Mutations in a minibinder against a Lysobacter methyltransferase domain protein

The target is a methyltransferase domain protein from Lysobacter, and the binder is a 66-residue minibinder.

Target sequence: MQARTPDRILWAVERLDPAAADELLEIGCGNGAAVASICPRLDRGRITAIDRSPAAIAAATRRNAAHIASGKAVFLATELACFESSAHRFDKAFAVNVNVFWLRPTVELRVLARVLKPGGALCLVFQPPSESQLDSIATACAERLVAQGFVAIRTVRHRLENGAAVCVHALWGER

Starting binder sequence: MLRLTRRYRFRADPDDETTFTFRFRGRPIIFRLDGGYDYEVEFYRDDDGNEDEVTIRRRRRRRRRR

Computed backbone of the complex, before any changes:
């Protein structure tokens, strides 16, 4: 029996709104709970999920063994800064509680700008331990996204049962 | 003459606090959105290609028909 998927993950998947044919990237996938929620919605689409922790990738791989076998999911132990991919590969990318995005994400956002398709979406979800941090996190993240050239930035603050969360959503250019 | 260059549509749920952030003439603009509306944001440029206008329109979402 697996533990219940955290509400912040379910909400992040709602914000991401994966389409059946989407090519998706998750940054900081942890134990793979988001992948497990997304793969049932995929038909021709795929999700690539990365985390710098080999232990996290091992756990995510065990959780998602069927989705790996079917070709829907791929897990890689790597940091985003070192992630190697063809340009314009992904329809959407997302992260949950990956703090670099509101701190100093210059290299990370350059990688995302290269690997996202024109018009591709980036969805960054945060649920910090203290709700008092939400506004500063969202503002800082939105500012970094604007500075990097992301457009159409939306910040949505939402109340989950275990505290408030924020999603910062942006597009990379136009299609 | 103003030329439409980009259009975004999105929903602001009633229970959520939503802002829309964009760059206009080199400055970041943060616009708070009332919940319970659908929004359409349009960007226009003039004949010289300069950013000239942003319009934000809203429509209350229909609830009585569900």
């Amino acid at each position: 029996m697996q533990a219940r998927t955290p509400d912040r993950i379910l909400w992040a998947v709602e914000r991401l709104d994966p389409a059946a044919a989407d090519e998706l990237l998750e940054i900081g996938c942890g134990n793979g709970a988001a992948v497990a929620s997304i793969c049932p919605r995929l038909d021709r689409g795929r999700i690539t999920a990365i985390d710098r922790s080999p232990a996290a990738i091992a756990a995510a791989t065990r959780r998602n063994a069927a989705h790996i076998a079917s070709g829907k999911a791929v897990f890689l132990a790597t940091e985003l800064a070192c992630f190697e991919s063809s340009a314009h590969r992904f329809d959407k990318a997302f992260a949950v509680n990956v703090n670099v995005f509101w701190l100093r994400p210059t290299v990370e956002l350059r990688v995302l700008a290269r690997v996202l398709k024109p018009g591709g979406a980036l969805c960054l979800v945060f649920q910090p331990p203290s709700e008092s941090q939400l506004d500063s996190i969202a503002t800082a993240c939105a500012e970094r996204l604007v500075a990097q050239g992301f457009v159409a930035i939306r910040t949505v603050r939402h109340r989950l049962e275990n505290g408030a969360a924020v999603c910062v959503h942006a597009l990379w250019g136009e299609r | 003459m103003l030329r439409l260059t980009r259009r975004y549509r999105f929903r602001a749920d009633p229970d959520d606090e939503t802002t829309f952030t964009f760059r206009f003439r080199g400055r970041p603009i943060i616009f708070r959105l009332d919940g319970g509306y659908d929004y359409e944001v349009e960007f226009y440029r003039d004949d010289d290609g300069n950013e000239d206008e942003v319009t934000i329109r809203r429509r209350r979402r229909r609830r009585r028909r569900r």

Every structure and binding outcome described here is a computed estimate, not a measurement, and would need experiments to confirm it.

The starting design serves as the current lead, and the first mutant carries F20W. Computed against that lead, the mutation is negative for binding. Phe20 sits on the binder's second strand, where it packs against Ala152, Ile153 and Arg154 of the target. With tryptophan there, the model no longer settles on a trustworthy placement, so the new contacts cannot be read. Tryptophan is bulkier than phenylalanine, and the extra size may be hard to fit at this spot. The lead is unchanged.

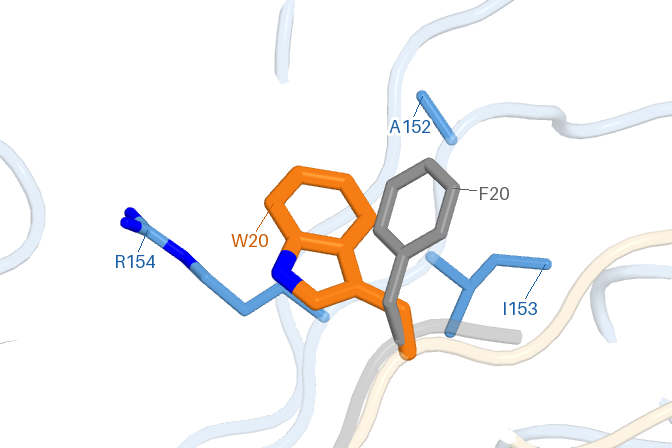
Close-up of F20W, with the old side chain in gray, the new one in orange and target residues Ala152, Ile153 and Arg154 in blue. Dashes in these pictures mark polar contacts in a single prediction; the text follows the consensus of the predictions, so the two can differ.

The next mutant carries R6L, and the call is no difference in predicted binding. Arg6, on the binder's first strand, packs against the target's Glu174 and forms a salt bridge with it. Leu6 gives that up and makes only marginal contact with the target's Val151 and Gly173. Elsewhere, the binder's Tyr8 gains a hydrogen bond to the backbone of Ala152, and its Phe43 now packs against Val151 and Ala152. These gains may offset the lost charge pair. The lead stays as it was.

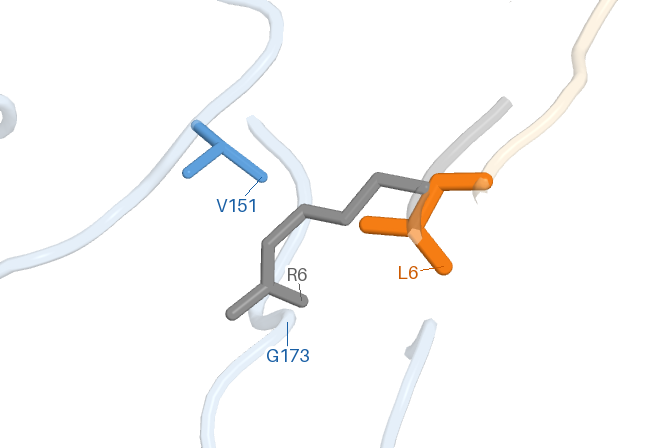
Close-up of R6L, with the old binder laid onto the new pose and target residues Val151 and Gly173 drawn.

Another mutant combines F10P and E17A, a pair that may render the binder less potent at binding the target than the current lead. Phe10, on strand 1, packs against the target's Arg154. Glu17, on strand 2, packs against Arg157 and pairs with it backbone to backbone. Neither new residue can be placed with confidence. Proline has no backbone N-H to donate and generally suits strands poorly, which may contribute, but the two mutations come together and their effects cannot be separated. The lead is kept.

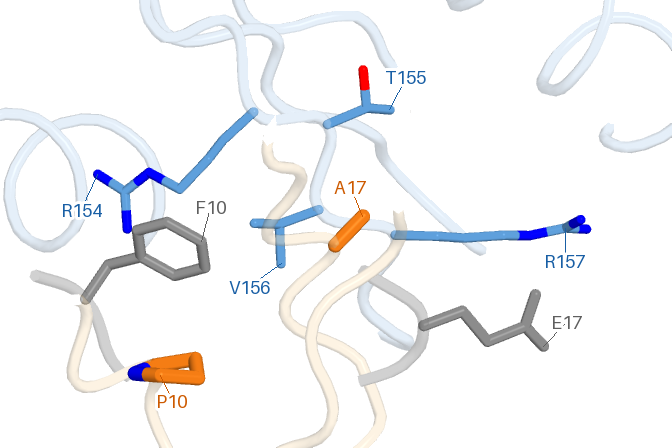
Close-up of F10P and E17A, with the mutant laid onto the earlier design's pose and target residues Arg154, Thr155, Val156 and Arg157 drawn.

With P28I tried on the lead, binding to the target rises, per the model. Pro28 lies on the binder's third strand and has no steady contact with the target. Ile28 packs against Val146, on a target helix. Two nonpolar side chains meeting is favorable chemistry, and this probably accounts for the gain. The current lead now carries Ile28.

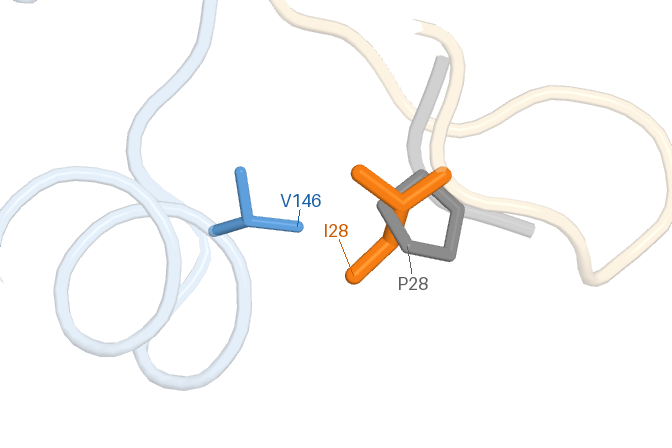
Close-up of P28I, with target residue Val146 drawn.

The variant with E17F on the binder has a predicted affinity matched to that of the current lead. Phe17 keeps both things Glu17 does: the backbone pairing with the target's Arg157 and the packing against it. Nearby, Thr18 picks up a contact with Arg154 while Phe20 loses its own. Since a neutral ring does about as well as a negative charge, the charge at this position does not seem essential. Glu17 stays in the lead.

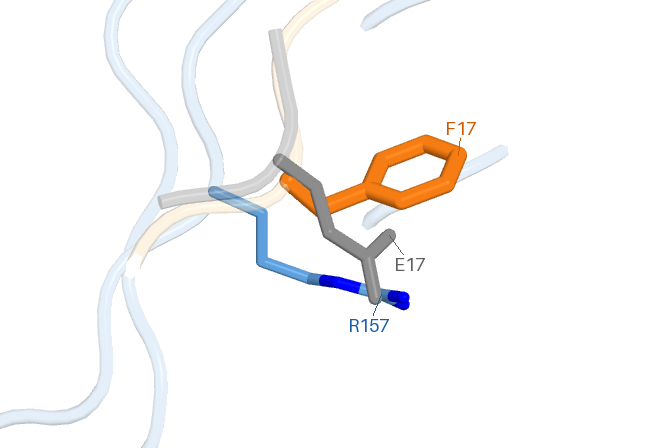
Close-up of E17F, with target residue Arg157 drawn.

F20L returns to the position tested with tryptophan. Computed against the current lead, it is positive for binding. Phe20 packs against the target's Ala152 and Arg154; Leu20 keeps only the Arg154 contact, while the binder's Phe10 takes up packing against Ala152. A smaller side chain that is still nonpolar seems to suit this place, in line with the poor showing of the larger tryptophan. Leu20 joins Ile28 in the current lead.

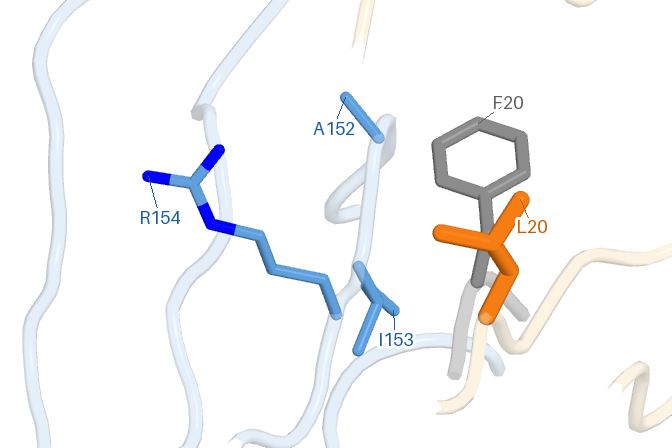
Close-up of F20L, with target residues Ala152, Ile153 and Arg154 drawn.

For F10Y, the call is no difference in predicted binding. Phe10 packs against Ala152 and Arg154 of the target, and Tyr10 holds on to Arg154 but lets go of Ala152. The aromatic ring is retained, which may be why the added hydroxyl costs nothing noticeable. Phe10 remains in the lead.

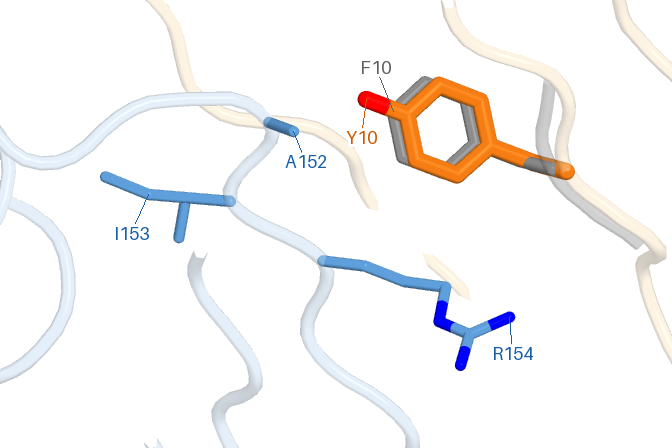
Close-up of F10Y, with target residues Ala152, Ile153 and Arg154 drawn.

The next mutant pairs R6I with F43Y, and together they may render the binder far more potent at binding the target than the current lead. Arg6 gives up its salt bridge with Glu174, and Ile6 packs against Val151 instead. On strand 4, Phe43 has no steady target contact, whereas the side chain of Tyr43 hydrogen-bonds to the backbone of Ala152. Arg45 of the binder also comes to rest against the target's Gly149 and Val151, though Phe10 loses Ala152. A nonpolar contact plus a new hydrogen bond plausibly outweighs the lost salt bridge, but the pair does not show which mutation matters more. Both enter the current lead.

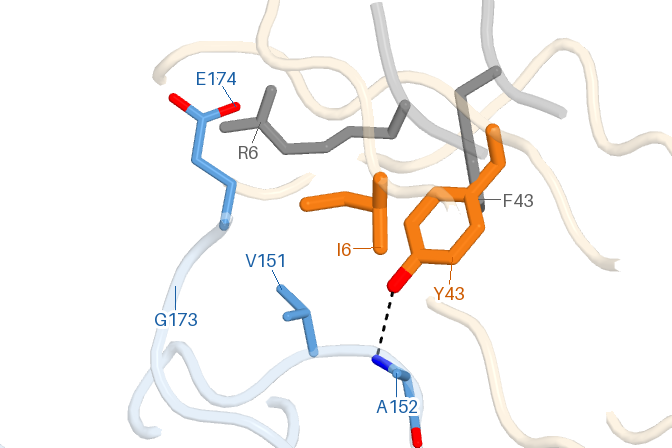
Close-up of R6I and F43Y, with target residues Val151, Ala152, Gly173 and Glu174 drawn.

With F10I tried on this lead, binding to the target drops sharply, per the model. Ile10 still packs against the target's Arg154, so the local contact survives in some form. What disappears is farther off: the Tyr43 hydrogen bond to Ala152 and the Arg45 contacts with Gly149 and Val151. Ile6 meets Leu171 as well. Isoleucine is nonpolar but not aromatic, so the loss of the ring, which tyrosine preserves, is a likely factor. The lead keeps Phe10.

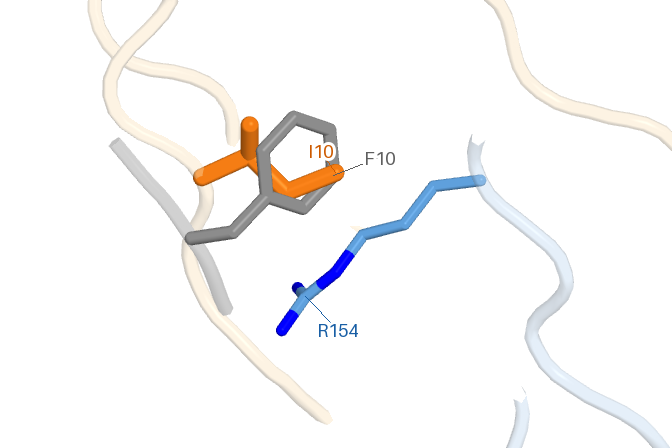
Close-up of F10I, with target residue Arg154 drawn.

The variant with N50M on the binder has a predicted affinity decreased relative to the current lead. Residue 50, on strand 5, has no steady target contact as either asparagine or methionine. Even so, Ile6 trades Val151 for Leu171, Tyr43 swaps its hydrogen bond to Ala152 for packing against Val151, and Arg45 leaves Gly149. The contacts do not explain how a residue away from the target brings this about. Asn50 stays.

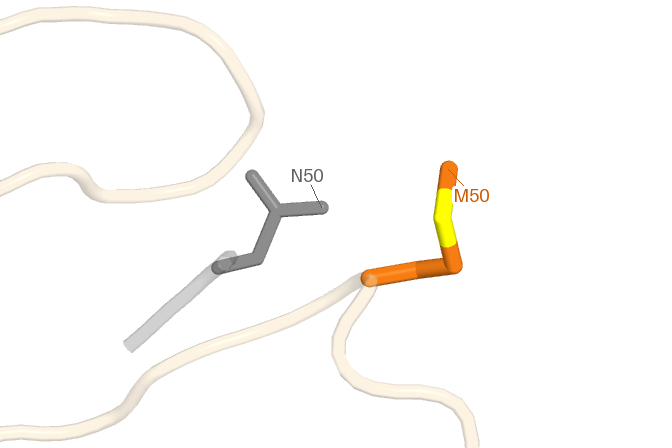
Close-up of N50M, with the old binder laid onto the new pose and no target residue close enough to be drawn.

D16S is next; computed against the current lead, it is strongly negative for binding. Asp16, on strand 2, packs against the target's Val156 and His158 and hydrogen-bonds to His158. Ser16 keeps a hydrogen bond to His158 but loses the packing, and the backbone of Asp15 adds another hydrogen bond to that histidine. Arg45 loses both of its contacts. Serine is smaller and uncharged, so hydrogen bonding alone does not seem to replace what aspartate offers. The lead is unchanged.

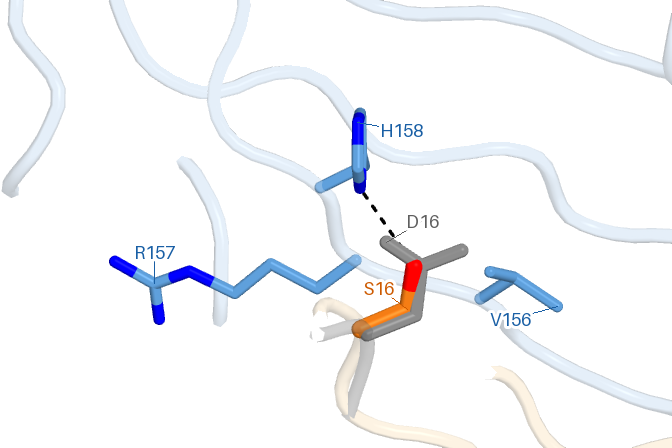
Close-up of D16S, with target residues Val156, Arg157 and His158 drawn.

For L20H, the call is much worse predicted binding. Leu20 packs against the target's Arg154, and the side chain of His20 instead hydrogen-bonds to the backbone of Ile153. Asp16 no longer packs against His158, and Arg45 again loses Gly149 and Val151. Histidine is polar where leucine is not, and the new hydrogen bond apparently does not make up for that. Leu20 is retained.

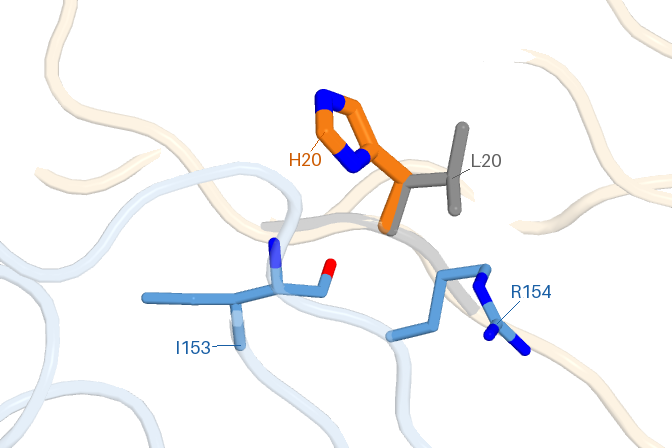
Close-up of L20H, with target residues Ile153 and Arg154 drawn.

A mutant joining F10I and E17P may be far less potent at binding the target than the current lead. Neither Ile10 nor Pro17 is placed with confidence, so the fate of the Arg154 and Arg157 contacts is unknown. Proline cannot donate a backbone hydrogen bond, a poor match for a residue that pairs through its backbone. Still, F10I is predicted to be very harmful by itself, so proline's share is unclear. The lead stands.

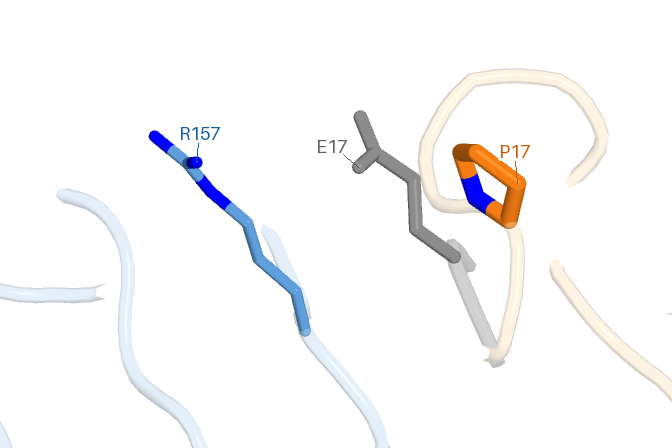
Close-up of E17P from the mutant that also carries F10I, laid onto the earlier design's pose with target residue Arg157 drawn.

With F10W and T18I tried together, binding to the target drops by a large margin, per the model. Trp10 still packs against the target's Arg154, while residue 18, on strand 2, moves its packing from Arg154 to Val156. Tyr8 reaches Arg154, and Tyr43 packs against Ala152 but loses its hydrogen bond there; Arg45 leaves Gly149. Tryptophan's bulk or the loss of threonine's polar group could be at fault, and the pair cannot say which. Neither is carried forward.

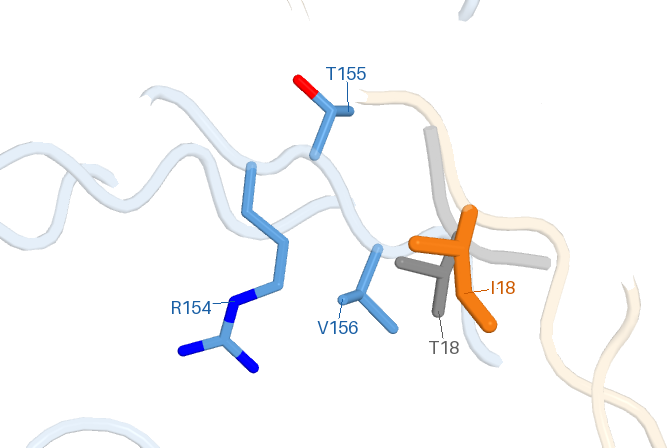
Close-up of T18I from the mutant that also carries F10W, with target residues Arg154, Thr155 and Val156 drawn.

The variant with F10I and L20H on the binder has a predicted affinity greatly decreased relative to the current lead. Ile10 packs against Arg154, and His20 packs against Ala152 and hydrogen-bonds to the backbone of Ile153. Asp16 loses its packing against His158, Tyr43 its hydrogen bond and Arg45 its contact with Gly149. Each mutation is also very unfavorable alone, so the result is consistent with a missing aromatic ring at 10 and a polar group at 20. The lead does not change.

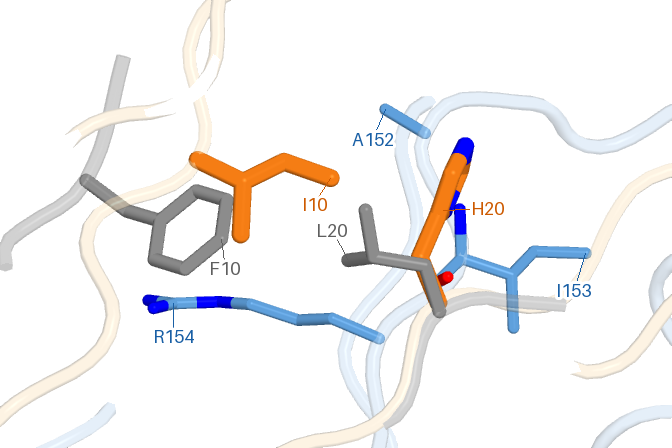
Close-up of F10I and L20H, with target residues Ala152, Ile153 and Arg154 drawn.

The best design overall is therefore the lead carrying P28I, F20L, R6I and F43Y, and its predicted binding is far better than that of the starting design.

Final binder sequence: MLRLTIRYRFRADPDDETTLTFRFRGRIIIFRLDGGYDYEVEYYRDDDGNEDEVTIRRRRRRRRRR

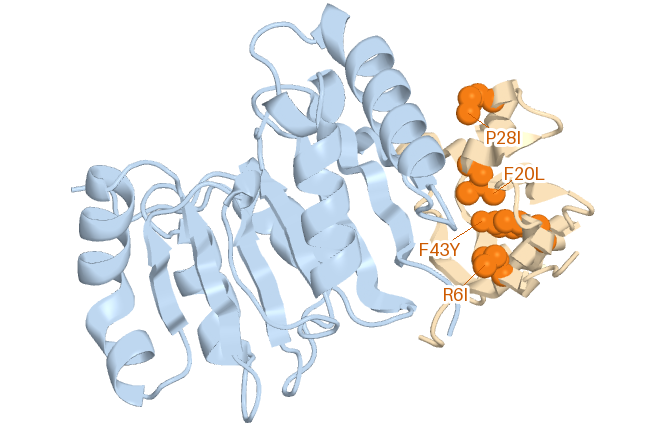
The whole final complex, with the target in pale blue, the binder in pale orange and the side chains that differ from the start as orange spheres.

The predictions favor a binder that lays its second strand along target residues 153 to 157, with Glu17, Thr19 and Thr21 pairing backbone to backbone. Position 17 accepts glutamate or phenylalanine; alanine and proline appear only in losing pairs, so their own effects remain open. Position 10 wants an aromatic ring against Arg154: phenylalanine and tyrosine serve equally, isoleucine does not, and tryptophan is untested alone. Position 20 wants a medium-sized nonpolar side chain, with leucine ahead of phenylalanine and both tryptophan and histidine best avoided. Position 16 favors aspartate, facing Val156 and His158, over serine.

Around the edges, a nonpolar residue at 28 suits the helix surface at Val146. At position 6, leucine matches arginine, so the salt bridge to Glu174 looks dispensable. Isoleucine there, together with tyrosine at 43, is strongly favored, though only as a pair. Arg45 is never mutated, but its contact with Gly149 vanishes in every later losing mutant whose pose can be read, which makes it worth preserving. Finally, N50M cautions that a position without target contacts is not automatically free to change.